# Editing a nanobody against a YlxR family protein

The starting design was a 120-residue nanobody, modelled with all three CDR loops and part of its framework against a YlxR family protein from Actinomycetota. All structures and outcomes here were computed, and none was checked by experiment.

Target: MTAPERTCVGCGRKAPQLELLRFTVEAGALAPGRLNPGRGAYTCRRLACFERAVDRRAFARVLRRTVWVDPALARLYTGT

Starting design: EVQLVESGGGLVQPGGSLTLSCAASGFTFTNSALAWYRQAPGKKRELVAGVGILGSTYYMDSVKGRFTISRDNAKNSVYLQMNSLRAEDTAVYYCAAIAILNPYAPRRYWGQGTLVTVSS

Co-folded model of the target and the binder:
């Protein structure tokens, strides 16, 4: 039995869902939240993966809508 | 007891200008992204402009170059300067605060709205 896996939109690594940060769109803005309903986009917990996803506009592509990404979301990756 | 109170809406001719203001209380303003949304009759509420915690800005394509969002952390206020107004800008405008760094707070707080009417 395999754990549910998701793909990091920053680096392309597949990992168990619990190892990743999950984001959704809330009224046009990117928001974190494991339990938020709807389509999600995931990153590794590494800041570099978030930065790559922003640089490549991966959140809008994966979530299939225009999305505002506040750069301060990088603070979710502080601590290492 | 979060409050977001909008002001500055009204009736204006096409090509005119308005400044919307939003005074906030009841939450940590400096930890929130601030935004203006609008809703025209029969349409879904849409994100017009945002200003991030560190001051970065976002604008929807149809308002770029005409609208300017700003925040004043000392006054717990966010503003929308609207220039070169068009009939399509007619809507109720809502101030919103987005608590993107606090997982225990509601993710978004809304004001009650201020009506902007652009009449040709």
């Amino acid at each position: 039995m395999t754990a549910p896996e998701r793909t990091c939109v920053g680096c392309g690594r597949k990992a168990p869902q619990l190892e990743l940060l999950r984001f959704t769109v809330e009224a046009g803005a990117l928001a974190p939240g494991r339990l938020n309903p709807g389509r999600g986009a995931y990153t590794c917990r590494r800041l570099a993966c978030f930065e790559r996803a922003v640089d490549r506009r991966a959140f809008a592509r994966v979530l299939r809508r225009t999305v505002w990404v506040d750069p301060a979301l990088a603070r979710l990756y502080t601590g290492t | 007891e979060v409050q977001l109170v909008e002001s500055g809406g009204g009736l204006v001719q096409p090509g005119g200008s308005l400044t919307l203001s939003c005074a906030a209380s009841g939450f940590t303003f400096t930890n929130s992204a601030l935004a203006w949304y609008r809703q025209a009759p029969g349409k879904k509420r849409e994100l017009v402009a945002g200003v991030g915690i560190l001051g970065s800005t976002y604008y929807m394509d149809s308002v770029k170059g005409r609208f300017t969002i700003s925040r004043d952390n000392a006054k717990n206020s966010v503003y929308l300067q609207m220039n070169s107004l068009r009939a399509e800008d007619t809507a109720v405008y809502y101030c919103a605060a987005i608590a993107i760094l606090n997982p225990y707070a509601p993710r978004r707080y809304w004001g009650q709205g201020t009506l902007v009417t652009v009449s040709s």

Numbering is sequential along each chain, not by an antibody scheme. The binder's Ala33, Leu47, Tyr58 and Ile98 surrounded target Trp68. CDR2 lay along target Asp70 and the following helix, with Ile53 making a backbone hydrogen bond to that aspartate. CDR3 reached both the helix and target Glu26, while framework Tyr37 hydrogen-bonded to the backbone of target Ala27.

## 1. G52L and L54N

The G52L/L54N design showed greatly reduced predicted binding. In CDR2, Gly52 had grazed target Trp68 and Asp70, and Leu54 had rested against target Arg75. The variant could not be placed reliably. Crowding at 52 or lost packing at 54 may have been responsible.

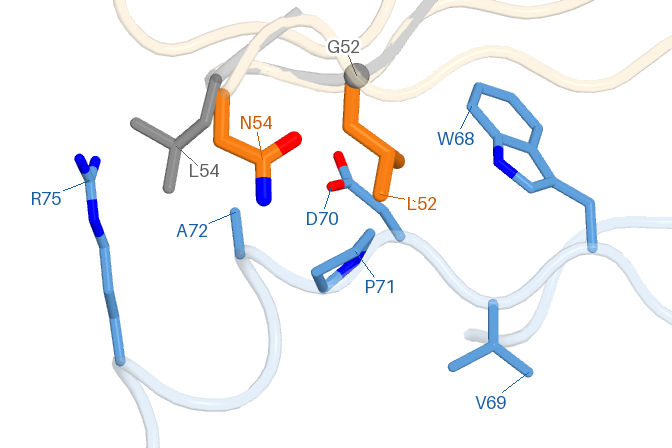
G52L and L54N laid onto the earlier pose near target Trp68, Asp70 and Arg75, with old side chains gray, new ones orange and target residues blue. Only one of the repeated predictions is pictured each time, with dashes for its possible hydrogen bonds; the description keeps to bonds found in a majority of the models.

## 2. G52N

For G52N, the prediction was much weaker binding than the running best, with no dependable pose. This edit isolated position 52, suggesting that the loop needed glycine's small size or backbone freedom beside target Trp68 and Asp70.

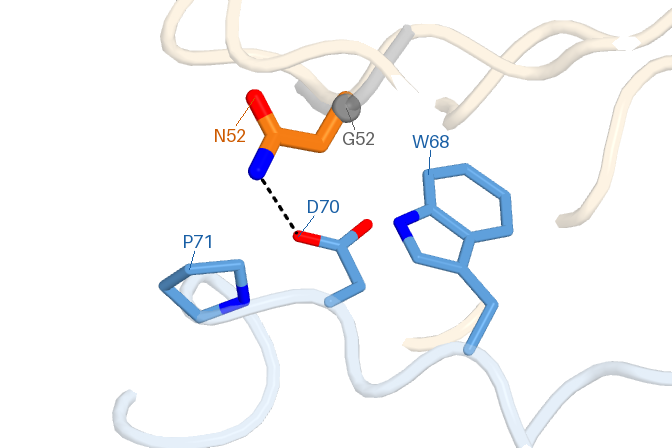
G52N beside target Trp68, Asp70 and Pro71.

## 3. G50I and I100R

Applied to the running best, G50I and I100R were predicted to disfavor binding strongly. Binder Gly50 had lightly touched target Trp68, while Ile100 had met target Asp70 and Leu73. The new arrangement was uncertain. Bulk near the tryptophan and charge near the leucine were both plausible costs.

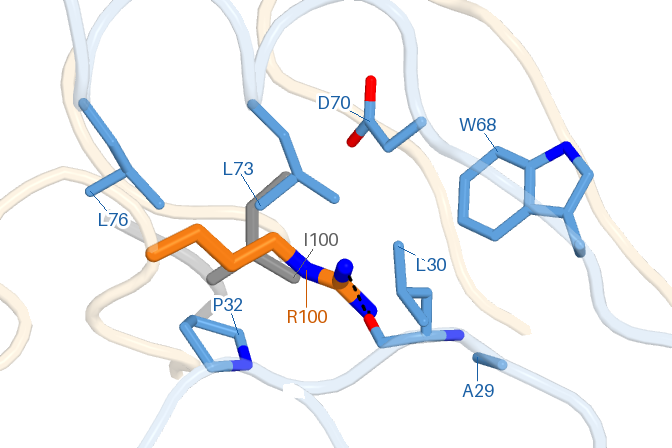
I100R among target Pro32, Asp70, Leu73 and Leu76.

## 4. S56P

The S56P design was predicted to bind less tightly than the running best. Binder Ser56 had leaned on target Pro71, and the variant gave no trustworthy pose. Proline restricts the backbone and lacks an amide hydrogen, so it may have distorted CDR2.

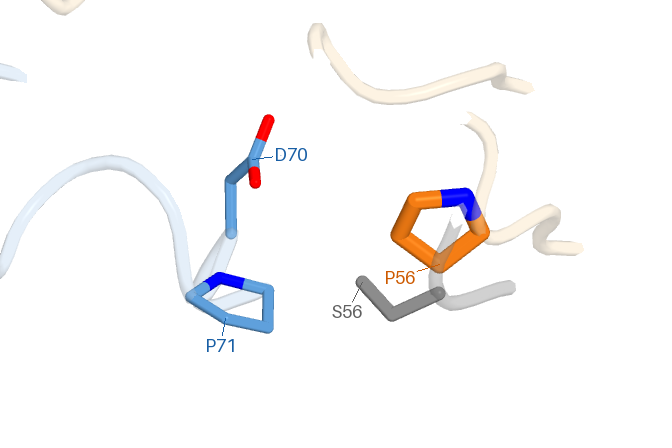
S56P beside target Asp70 and Pro71.

## 5. G52T

The G52T design showed sharply reduced computed binding. Like asparagine, threonine left the binder's placement unresolved, supporting the inference that there was little room for a side chain next to target Trp68 and Asp70.

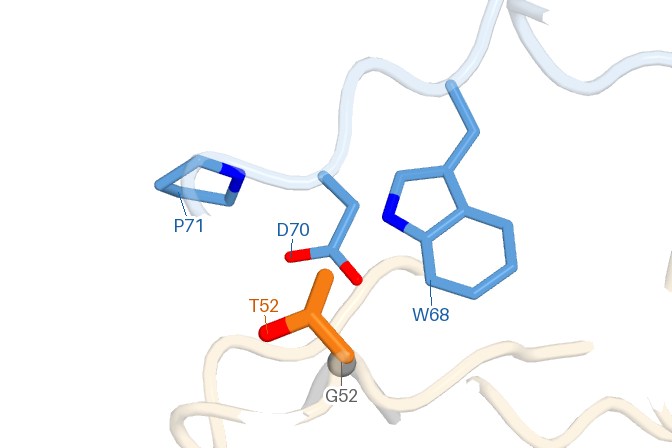
G52T laid onto the earlier pose near target Trp68, Asp70 and Pro71.

## 6. A35W and R108I

With A35W and R108I, predicted binding weakened. Binder Ala35 had only brushed target Trp68, whereas Trp35 pressed against it and target Glu26, Ala27 and Ala29. CDR3 also gained contacts with target Pro32 and Leu76.

However, binder Ala33 and Leu47 lost their hold on Trp68, and Ile108 kept little of the arginine's contact with Glu26. The new tryptophan may have displaced useful packing, although the two edits were not separated.

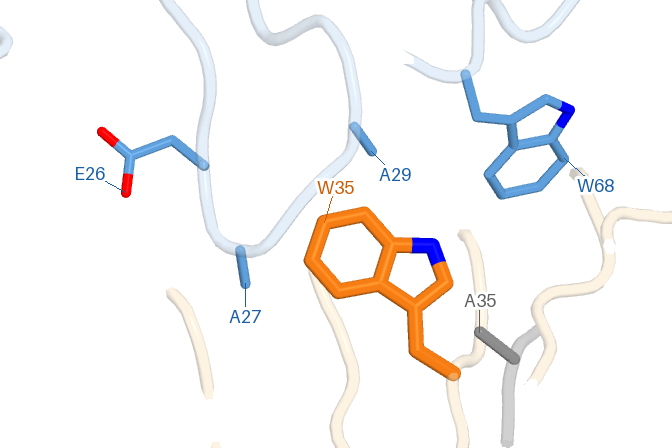
A35W among target Glu26, Ala27, Ala29 and Trp68.

## 7. G52P and Y58H

Together, G52P and Y58H strongly disfavored binding in the prediction. No reliable complex emerged. Losing Gly52 could have been enough, but replacing binder Tyr58 with a smaller, more polar ring may also have cost packing against target Trp68.

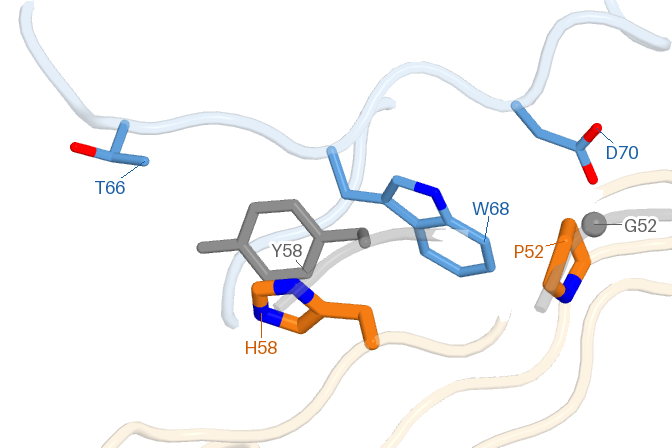
G52P and Y58H near target Thr66, Trp68 and Asp70.

## 8. A33K and G50S

The A33K/G50S design was expected to bind far less tightly than the running best. Binder Ala33 had sat against target Trp68, with Gly50 at its edge. Larger, polar side chains may have suited this aromatic surface poorly, but the pose was too uncertain to tell.

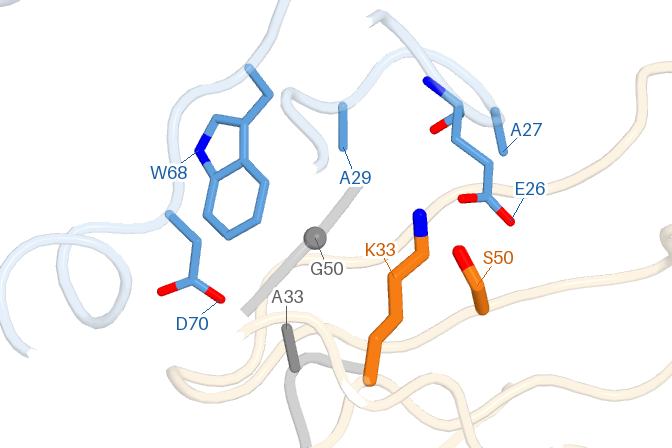
A33K and G50S near target Glu26, Trp68 and Asp70.

## 9. S56H

The S56H design showed essentially unchanged predicted binding and was not kept. Histidine lay against target Pro71 as serine had, suggesting that this position had room for a ring but gained nothing from it.

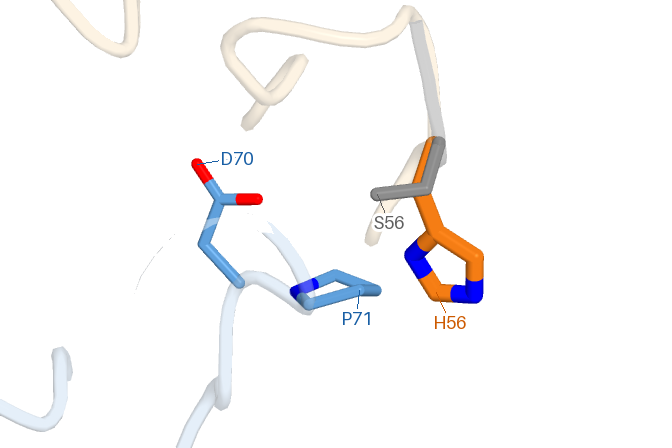
S56H beside target Asp70 and Pro71.

## 10. G50D and I53T

For G50D with I53T, computed binding fell steeply. Binder Ile53 had contacted target Ala72 and made the backbone bond to Asp70, but the variant's contacts could not be established. Threonine offered less nonpolar surface, and aspartate at 50 risked burying a charge beside target Trp68.

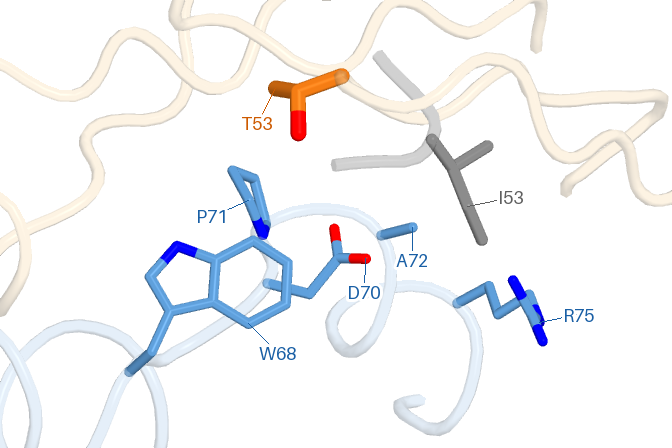
I53T near target Asp70, Ala72 and Arg75.

## 11. L54I and S56T

Applied to the running best, L54I and S56T were predicted to disfavor binding. The original residues had met target Arg75 and Pro71, respectively, and the variant had no convincing pose. Both replacements branch next to the backbone, which may have strained CDR2. The starting design remained the running best.

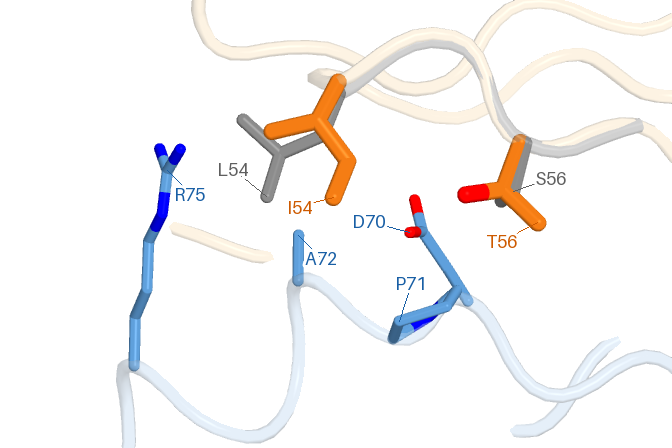
L54I and S56T near target Pro71, Ala72 and Arg75.

## 12. R108H

The R108H design was predicted to bind far more tightly and became the running best. In CDR3, Arg108 had lain against target Glu26 without forming a salt bridge. Histidine kept that contact and added target Ala27. A more compact side chain may have fitted this loop better, though so small a contact change did not fully explain the large gain.

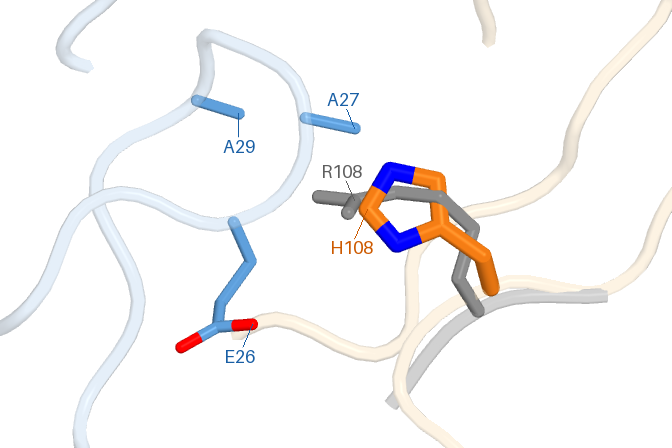
R108H beside target Glu26, Ala27 and Ala29.

## 13. P106S and H108I

The P106S/H108I design showed improved predicted binding, and both edits were carried forward. Binder Pro106 had made no consistent contact, whereas Ser106 settled against target Pro32 and hydrogen-bonded to its backbone, including through its own main chain. Serine has an amide hydrogen and a hydroxyl, both absent from proline. Ile108 only skimmed target Ala27.

Other CDR3 contacts shifted too. Ile100 left target Asp70 and Leu73 for Pro32, and Leu101 released target Arg75. Pro103 reached target Leu76, and Tyr104 reached target Leu21. The new hydrogen bonds plausibly helped, but the gain belonged to the pair.

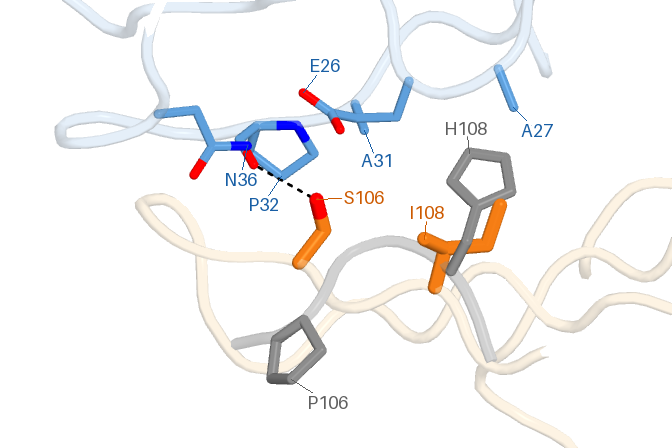
P106S and H108I near target Glu26, Ala27 and Pro32, with the old binder laid onto the new pose.

## 14. A33M and Y104E

With A33M and Y104E, predicted binding improved, giving a new running best. Binder Met33 kept alanine's contact with target Trp68 and extended to Asp70, which also gained a hydrogen bond from binder Ser56.

Binder Tyr104 had touched target Leu21, Arg34 and Arg45, hydrogen-bonding to the last. Glu104 gave up Leu21, kept a main-chain hydrogen bond with Arg34 and formed salt bridges with both arginines. Fuller packing and complementary charge may each have contributed.

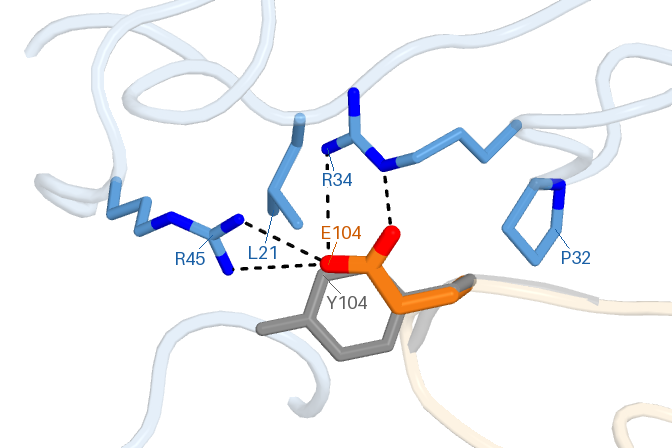
Y104E among target Leu21, Arg34 and Arg45.

## 15. I100V

Applied to the running best, I100V was roughly neutral for predicted binding and was not retained. Valine preserved the contact with target Pro32, so isoleucine's extra carbon appeared dispensable.

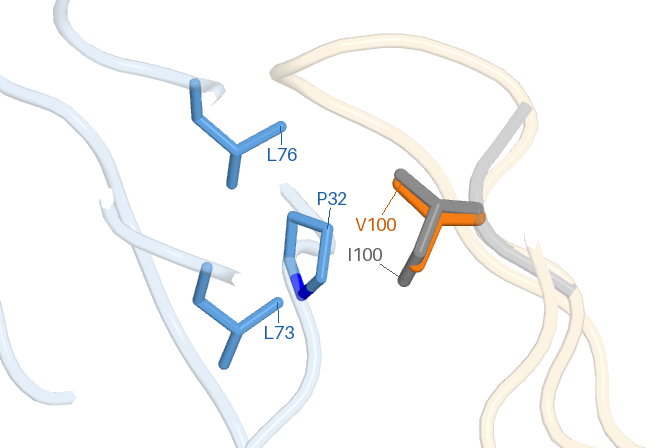
I100V near target Pro32, Leu73 and Leu76.

## 16. M33K and I53D

The M33K/I53D design was computed to bind far less tightly than the running best. Binder Lys33 still met target Trp68 and Asp70, and added Leu73. Binder Asp53 formed a salt bridge with target Arg75, but lost isoleucine's Ala72 contact and backbone bond to Asp70. It also brought a negative charge close to that aspartate. These costs may have outweighed the bridge, although the lysine could have shared the blame.

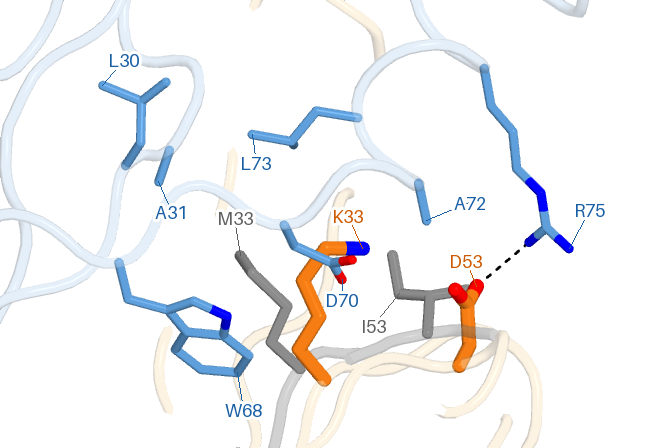
M33K and I53D near target Trp68, Asp70, Ala72 and Arg75.

## 17. L34Y and A105Y

The L34Y/A105Y design showed reduced predicted binding. Binder position 34 remained at the fringe of target Trp68. Tyr105 exchanged alanine's faint contacts with target Pro32 and Gly33 for packing against Leu35, while binder Ile53 lost target Ala72. Position 34 usually faces a nanobody's core, so tyrosine may have disturbed the loops from within.

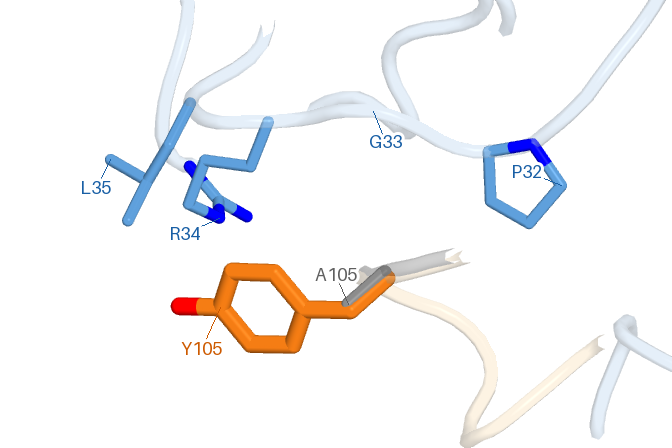
A105Y beside target Pro32, Gly33, Arg34 and Leu35.

## 18. M33I and P103T

For M33I with P103T, the prediction was weaker binding than the running best. Binder Ile33 retained target Trp68 and Asp70, and Thr103 retained target Leu76, so the contacts did not explain the decline.

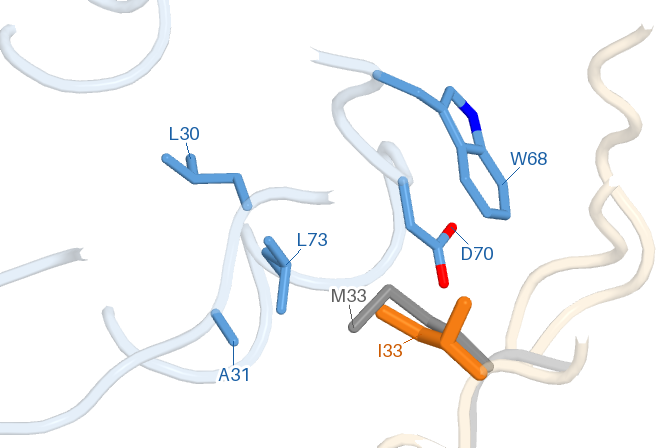
M33I near target Trp68, Asp70 and Leu73.

## 19. V51A

The V51A design was expected to bind about as tightly as the running best and was not adopted. Both valine and alanine made only glancing contact with target Trp68, consistent with a minor role at the interface.

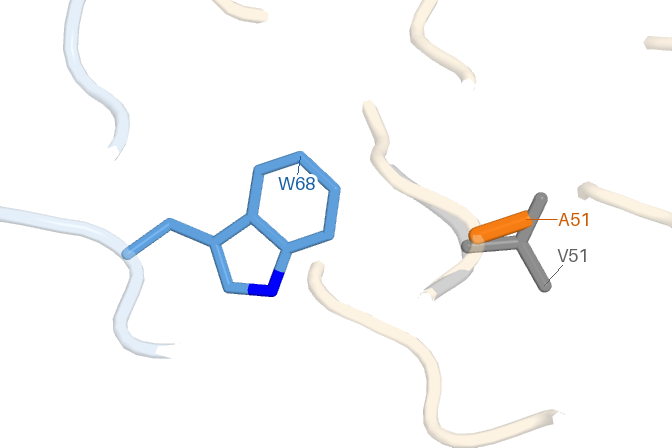
V51A near target Trp68.

## The overall best design

Design 14 ranked highest, with a confidently modelled interface and far better predicted binding than the start. It carried A33M, Y104E, P106S and R108I, the last by way of histidine.

Final design: EVQLVESGGGLVQPGGSLTLSCAASGFTFTNSMLAWYRQAPGKKRELVAGVGILGSTYYMDSVKGRFTISRDNAKNSVYLQMNSLRAEDTAVYYCAAIAILNPEASRIYWGQGTLVTVSS

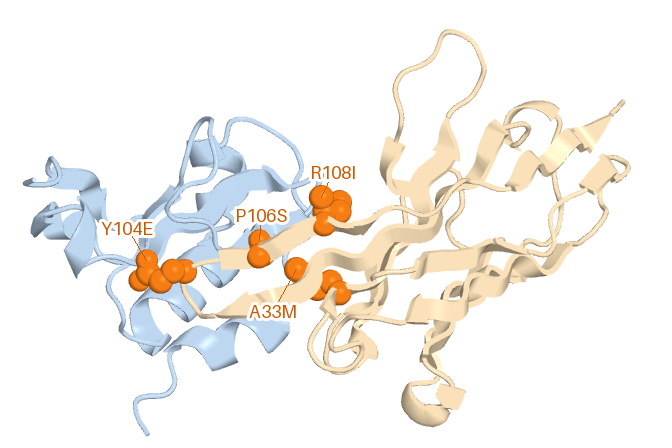
The whole final complex, with the target pale blue, the binder pale orange and side chains that differ from the start as orange spheres.

## What this target wants from a binder

The predictions favored nonpolar and aromatic side chains around target Trp68, supplied by binder Met33, Leu47 and Tyr58, with glycines nearby at 50 and 52. Single edits supported the need for Gly52, whereas Gly50 was changed only in pairs. Along the target helix, the binder's hydrophobic Ile53 and Leu54 covered Ala72, while Ser56 and the Ile53 backbone hydrogen-bonded to target Asp70. Framework Tyr37 and Trp110 held target Ala27.

In CDR3, the favored design placed an acid at 104 by target Arg34 and Arg45, a hydrogen-bond donor at 106 and an aliphatic residue at 100 against target Pro32, and Pro103 against target Leu76. Histidine far outperformed arginine at 108, although the final isoleucine made little contact.

The predictions argued against replacing binder Gly52 or putting proline at 56. Less directly, paired edits warned against lysine at 33, large aromatics at 34 or 35, and an acid at 53 beside target Asp70.